Side-chain replacements in a nanobody against a Bacillaceae thioesterase

Target thioesterase: METIFTLQTQKEDIDSLGHVNNCRYVKFLEDARVNWYEKCGLSLNDFQEMDIGTVVLKMEVLYLKEATLGDHLKVITRPEFLGNTSFVFKQDIYNQFDEHITDAKVTMVMFDTLLRKSIKVIDQFAQYFK

Starting nanobody: QVQLQESGGGLVQAGGSLRLSCAASGTIADYKYAGWYRQAPGKEREFVATILRSGKAFYADSVKGRFTISRDNAKNTVYLQMNSLKPEDTAVYYCAVSDTVSRDDGYWGQGTQVTVSS

Here is the predicted structure of the unmutated complex.
């Protein structure tokens, strides 16, 4: 399942050089992953009821082109790889001109918040990794 | 320790319906998760449906809108209502319960055969 998450850059995203701060791209990627989970049917309340969470193990980010204030960005998130307790997203950011802004691979770990250990990826996510 | 027994499988024509039942020897309400899985010949076991203690249900995309999972804690039973059956639904169906989403602590039934003819 591929999702598209859209946003417009705001003042708080912009550094003193007039460009989107590199840490803000990481937040955009995170917000897009939250949207992906919601498209699987899981809200924050569901995560709490299930006593689960996801944590980032590894993030590989290429900053291909700068974004500036008022840009309309699309964050595309798709399943890339399924491990036992881990899963990988391919995430790409494009601007309003369809220029490739960011290329990312994000390795997630499924986590049990009560036992505080990694667990097998839940079926609700795993079904989309094939 | 709980033992699970599925029933209600059989042969049905495409477009037909079946209702699977999963009876438990222990208290099903003690488990956070109950679910149905299926395995067709030569394929890996795949997720069909899960129901939380709250009653919220999740479905595989291939069955969404056609299948309904439910549980009756008073009868200690989990159900799978299967409507608009297709030949590709042919499989052995397994019931499972678990206290975590980890499959390591889950209990599984022996399975019931569902065959959908065209």
């Amino acid at each position: 399942m591929e999702t598209i998450f859209t946003l417009q850059t705001q003042k708080e995203d912009i550094d003193s050089l007039g460009h989107v701060n590199n840490c803000r791209y990481v937040k955009f990627l995170e917000d897009a992953r939250v949207n992906w989970y919601e498209k699987c049917g899981l809200s924050l309340n569901d995560f709490q009821e299930m006593d689960i969470g996801t944590v980032v193990l590894k993030m590989e980010v290429l900053y291909l082109k700068e974004a500036t204030l008022g840009d309309h960005l699309k964050v595309i998130t798709r399943p890339e790889f399924l491990g036992n307790t881990s899963f990988v997203f391919k995430q790409d950011i494009y601007n309003q001109f369809d220029e490739h802004i960011t290329d990312a691979k994000v390795t997630m770990v499924m986590f049990d918040t009560l036992l505080r250990k990694s667990i097998k990826v839940i079926d609700q996510f795993a079904q989309y990794f094939k | 320790q709980v033992q699970l027994q599925e029933s209600g499988g059989g042969l049905v024509q495409a477009g037909g319906s079946l209702r699977l039942s999963c009876a438990a020897s222990g208290t099903i309400a003690d488990y956070k998760y109950a679910g149905w899985y299926r395995q067709a010949p030569g394929k890996e076991r795949e997720f069909v449906a899960t129901i939380l203690r709250s009653g919220k249900a999740f479905y595989a995309d291939s069955v969404k809108g056609r299948f309904t999972i439910s549980r009756d804690n008073a009868k200690n039973t989990v159900y799978l209502q299967m409507n608009s059956l297709k030949p590709e639904d042919t499989a052995v169906y397994y019931c499972a319960v678990s206290d975590t989403v980890s499959r390591d602590d889950g209990y599984w039934g022996q399975g019931t055969q569902v065959t959908v003819s065209s």

The site comprised two helix-and-loop stretches of the target, Cys40 to Ile52 and Leu114 to Tyr128, where acidic residues (Asp46, Glu49, Asp51, Asp123) lay among hydrophobic ones (Leu42, Met50, Ile52, Ile119, Ile122). The nanobody met it with its three CDR loops and part of its framework. Numbering is sequential along each chain and follows no antibody scheme. Every structure and effect on binding was a computational prediction, and none was measured.

Each step modified the reference, the best design up to that point. Upon Lys32→Arg/Val101→Ile, the complex was predicted to form less readily. In CDR1, Arg32 kept the lysine's salt bridge to target Asp51 and added a hydrogen bond to the backbone of target Met50. In CDR3, Val101 had rested against target Ile52, Ile119 and Ile122, whereas the larger isoleucine lay against Met50 and Ile122. It may have fitted that patch less well, but the two replacements could not be judged separately. Both were dropped.

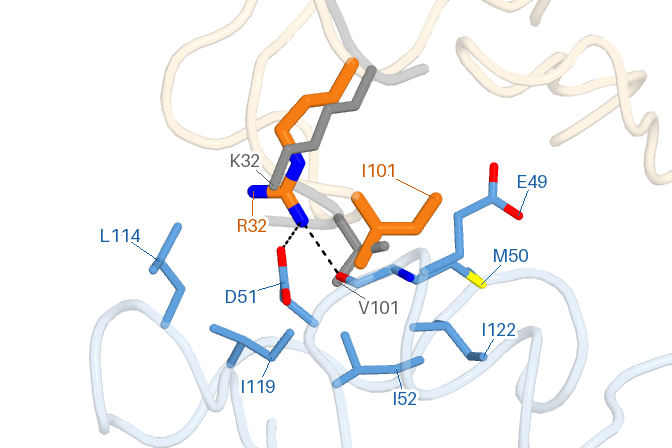
Lys32→Arg/Val101→Ile near target Met50, Asp51, Ile52, Ile119 and Ile122, with old side chains gray, new ones orange and target residues blue. Throughout, dashed lines are the polar contacts of just the one model drawn; the text goes by what most predictions agree on, which may be fewer bonds.

The computed verdict on Phe58→Asn/Arg103→Gln was reduced binding, and the reference stood. The CDR2 phenylalanine had covered target Leu42, Asp46 and Gln124. Asparagine kept only Gln124 of these and hydrogen-bonded to the backbone of target Cys40, plausibly a poor trade for aromatic packing. Binder position 103 grazed target Asp123 either way, while framework Tyr37 lost its packing against that aspartate.

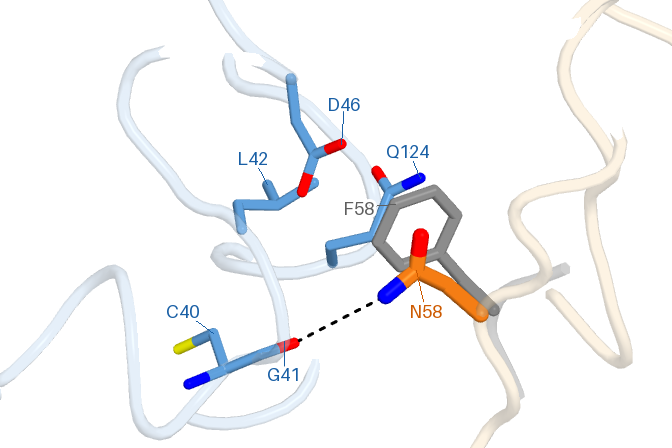
Phe58→Asn beside target Cys40, Leu42, Asp46 and Gln124.

For Lys32→Leu/Leu52→Met, the predicted change in binding was a large decrease, and neither was kept. The variant could not be placed reliably on the target, so its contacts were unknown. Leucine could not have preserved the salt bridge to target Asp51, and a flexible methionine may have disturbed the packing of CDR2 Leu52 against target Glu49 and Met50.

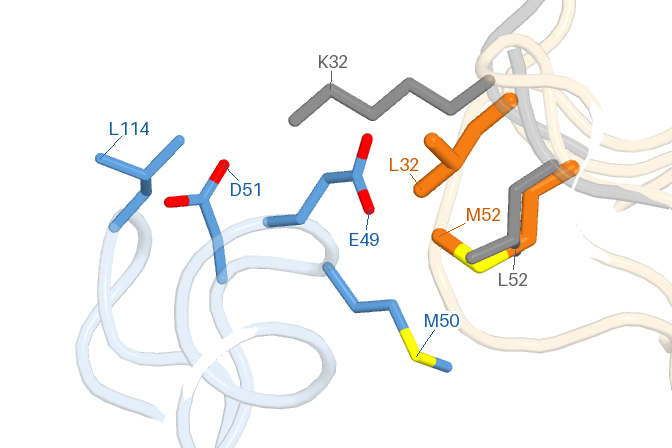
Lys32→Leu/Leu52→Met with target Glu49, Met50 and Asp51.

The Asp30→Arg/Arg103→Phe variant was assessed next, and its modelled binding was stronger than the reference's. Position 30 in CDR1 had no lasting contact before or after, and position 103 in CDR3 gave up its faint touch on target Asp123. Binder Phe58 gained packing against target Met50, but contacts at the replaced positions did not explain the result. The variant became the reference.

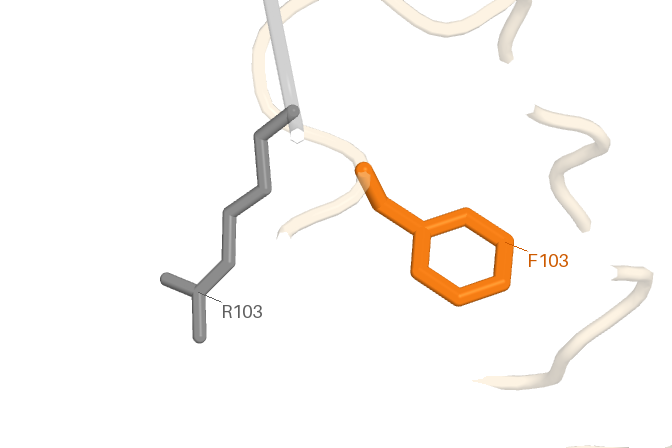
Arg103→Phe, with the old binder laid onto the new pose and no target residue close enough to draw.

The Val101→Phe variant's predicted affinity was far lower than the reference's, and it was discarded. Valine had sat against target Ile122, and no dependable binding arrangement emerged with phenylalanine. Since this replacement came alone, it suggested that the hydrophobic patch had too little room for an aromatic ring.

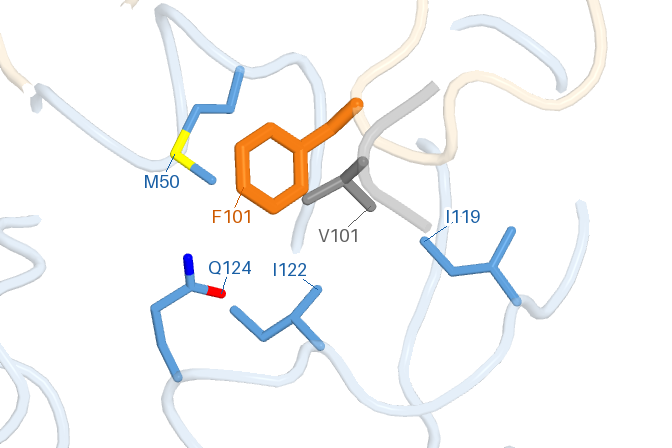
Val101→Phe among target Met50, Ile119, Ile122 and Gln124.

When introduced into CDR2, Thr50→Ala/Tyr59→Asp severely impaired predicted binding and was set aside. Alanine lost the threonine's light contact with target Gln124, while Asp59 brushed target Gln127 as tyrosine had. Neighbouring binder Phe58 came away from target Asp46. These small shifts hardly accounted for so large a fall, although the old side chains may have supported the loop, or the acidic site may have disfavored added negative charge.

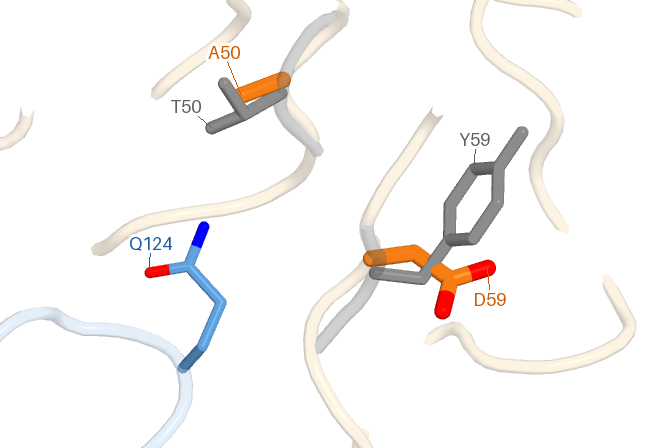
Thr50→Ala/Tyr59→Asp with target Gln124.

Upon Leu52→Ile/Lys56→Pro, the complex was expected to form far less readily, so the reference remained. No trustworthy pose was obtained. In CDR2, Lys56 had made a salt bridge to target Asp46 and a hydrogen bond to the backbone of target Gly41, neither of which a proline side chain could supply. Proline might also have bent the loop, and isoleucine's branching might have altered the fit against target Glu49 and Met50.

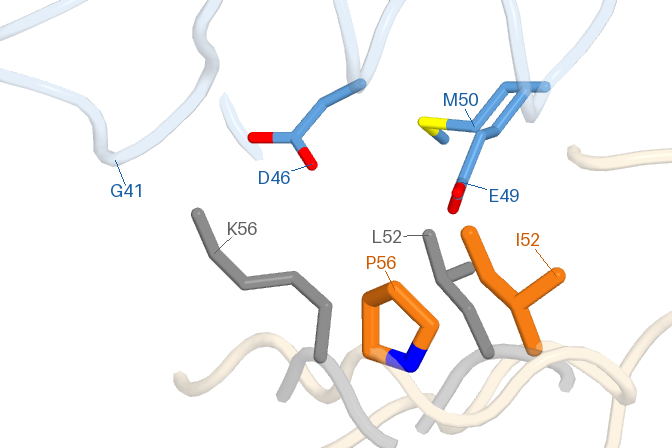
Leu52→Ile/Lys56→Pro near target Gly41, Asp46, Glu49 and Met50.

The verdict on Ile28→Leu/Arg53→Gly was essentially unchanged predicted binding, and the pair was not adopted. Position 28 in CDR1 stayed without steady contact, and position 53 in CDR2 only skimmed target Glu49 with either residue, so neither side chain seemed important here. Elsewhere, binder Asp104 gained a salt bridge to target Lys120, and binder Lys56 lost packing against target Asp46.

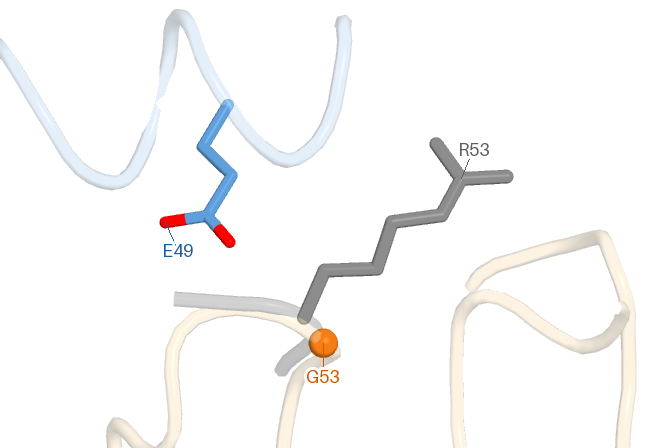
Arg53→Gly beside target Glu49.

For Thr50→Ser, the computed change in binding was a decrease, and threonine stayed. Serine formed a hydrogen bond to target Gln124, which threonine had only brushed, so the contacts did not explain the loss. The threonine methyl group may have helped hold the surrounding binder residues in place, consistent with the earlier step involving alanine.

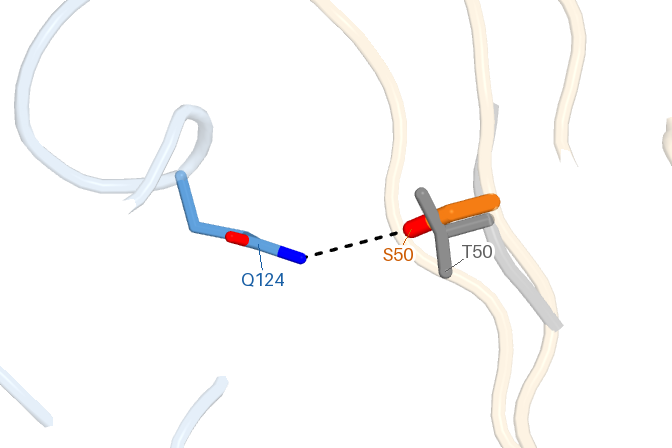
Thr50→Ser beside target Gln124.

The next step assessed Val101→Pro, whose predicted binding was stronger than the reference's. Valine had packed against target Ile122 in the reference, and proline reached both Ile119 and Ile122. Its compact ring probably suited the patch and may have steadied CDR3, a reading that also fitted the poorer results with bulkier isoleucine and phenylalanine. Pro101 was carried forward.

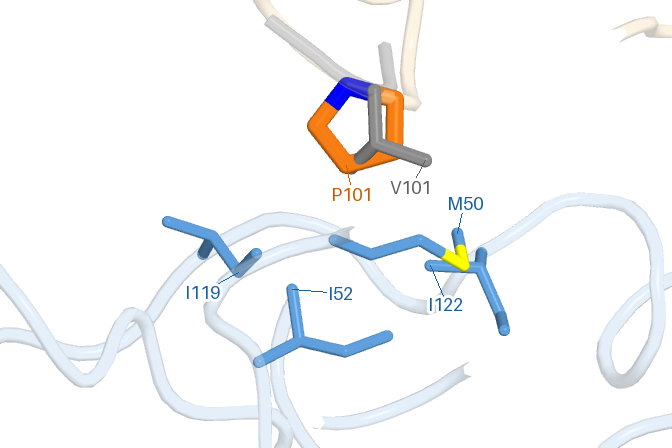
Val101→Pro among target Met50, Ile52, Ile119 and Ile122.

The Tyr33→Ile/Asp104→Glu variant's modelled affinity appeared higher, and it became the reference. In CDR1, Tyr33 had packed against target Met50 and bonded to its backbone, whereas isoleucine only grazed Met50 and Gln124. In CDR3, Asp104 had scarcely reached target Lys120, but the longer glutamate hydrogen-bonded to its backbone and lay against target Ile119. Binder Thr50 gained a hydrogen bond to target Gln124, the backbone of binder Arg53 bonded to target Glu49, and framework Phe47 met target Gln127, while Pro101 left target Ile122. The interface seemed to have resettled, and neither replacement could be credited alone.

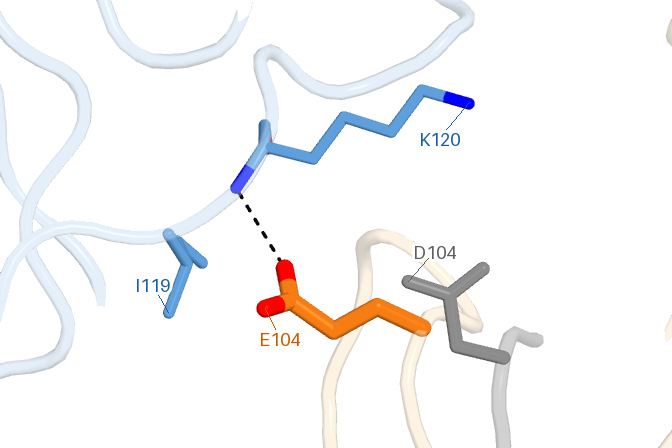
Asp104→Glu with target Ile119 and Lys120.

Introduced into this reference, Lys32→Val impaired predicted binding and was rejected. Lysine had lain against target Asp51 and formed a salt bridge with it, while the short, neutral valine made only glancing contact with target Glu49 and Met50. Binder Thr100 also lost its packing against target Ile119. The missing charge pair was the likeliest cause.

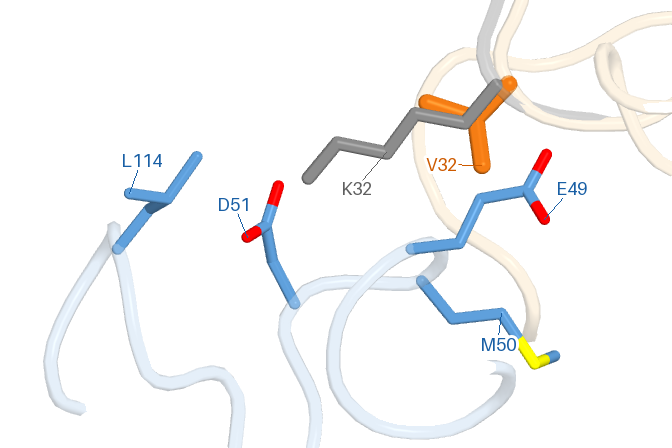
Lys32→Val near target Glu49, Met50 and Asp51.

With Ser54→Arg/Glu104→Tyr, the modelled complex formed less readily, and both were dropped. In CDR2, Arg54 retained the backbone hydrogen bond to target Glu49 but exchanged the serine's side-chain bond for packing, with no salt bridge despite the opposite charges. Binder Tyr104 still lay against target Ile119 but lost the bond to the backbone of target Lys120, which binder Ser102 took up. Both larger residues may have been worse placed for polar contacts.

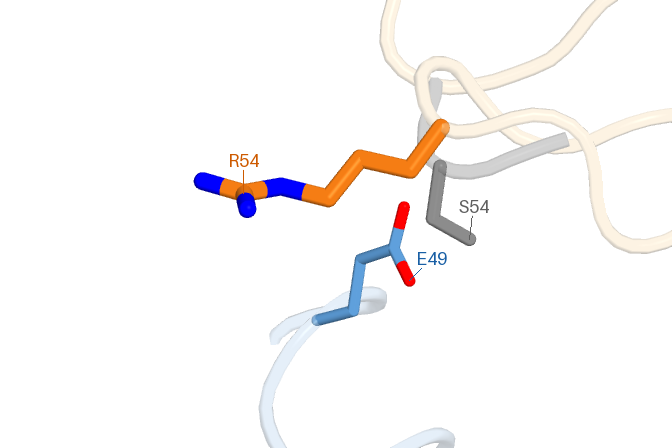
Ser54→Arg beside target Glu49.

The computed verdict on Ile33→Glu/Leu52→Gly was reduced binding, leaving the reference in place. Binder Glu33 remained marginal, just reaching target Met50. Glycine removed the leucine's packing against target Glu49 and Met50, and binder Arg53 and Ser54 lost their hydrogen bonds to Glu49. This suggested that Leu52 positioned its neighbours, although the added negative charge could also have contributed.

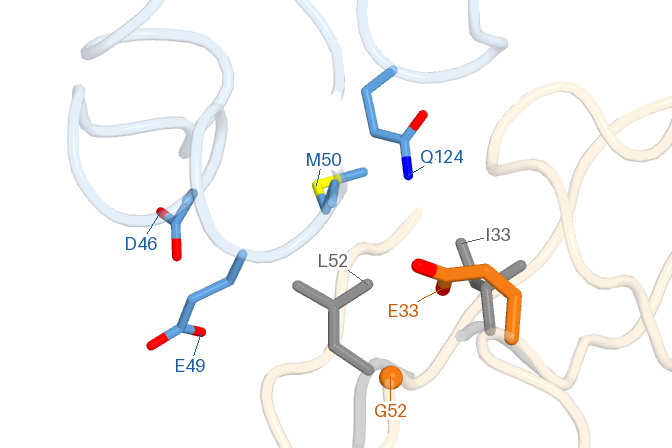
Ile33→Glu/Leu52→Gly with target Asp46, Glu49, Met50 and Gln124.

For Arg53→Ser/Phe103→Tyr, the predicted change in binding was a decrease, and neither was retained. Binder Ser53 preserved the backbone hydrogen bond to target Glu49, and neither aromatic residue at position 103 held a steady contact. Binder Thr50 lost its bond to target Gln124, but the replaced positions offered no direct explanation.

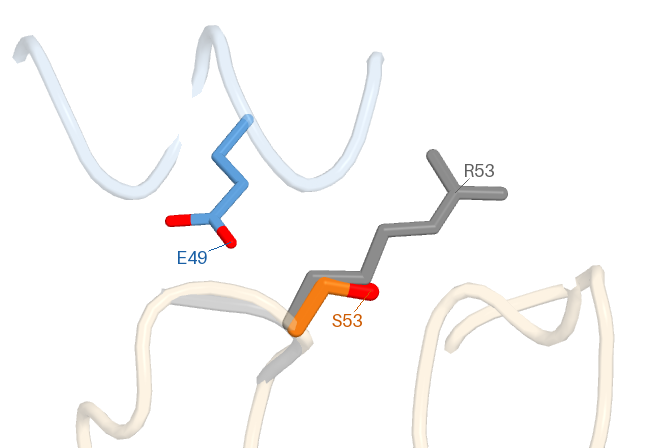
Arg53→Ser beside target Glu49.

The best design overall carried Asp30→Arg/Tyr33→Ile/Val101→Pro/Arg103→Phe/Asp104→Glu. It was predicted to bind far better than the starting nanobody, with a confidently modelled interface.

Final sequence: QVQLQESGGGLVQAGGSLRLSCAASGTIARYKIAGWYRQAPGKEREFVATILRSGKAFYADSVKGRFTISRDNAKNTVYLQMNSLKPEDTAVYYCAVSDTPSFEDGYWGQGTQVTVSS

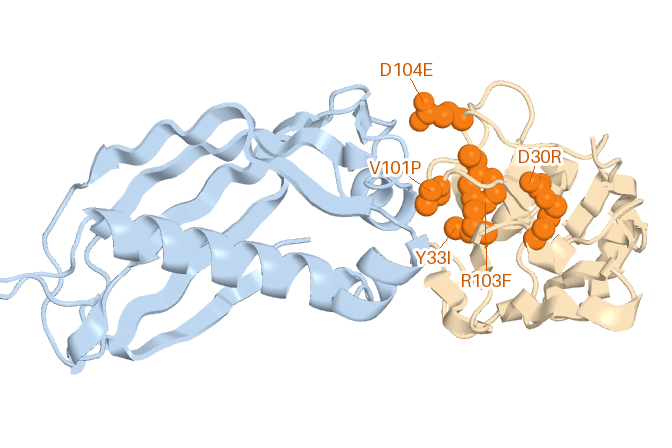
The whole final complex, with the target pale blue, the binder pale orange and side chains differing from the start as orange spheres.

Taken together, the predictions favored a binder that met the target's acidic residues with well-placed polar partners: Lys32 for target Asp51, Lys56 for target Asp46, and Ser54 with the adjacent backbone for target Glu49. They favored hydrophobic support alongside, with Leu52 against target Glu49 and Met50 and aromatic Phe58 over target Leu42 and Gln124, and preferred threonine to smaller residues at binder position 50. Framework Tyr37, Phe47 and Asp61 held the target helix bearing Asp123, Gln127 and Tyr128, but were never varied.

In CDR3, the predictions favored a compact proline at 101, which ended against target Met50 and Ile52, and a glutamate at 104 reaching target Ile119 and the Lys120 backbone. Binder Glu104 was supported only together with Ile33, as Arg30 was with Phe103. The clearest things to avoid were an aromatic ring at binder position 101, loss of the positive charge at 32 and a smaller side chain at 50. Paired replacements also argued against disturbing Leu52, Lys56 or Phe58. A new hydrogen bond did not by itself ensure better predicted binding.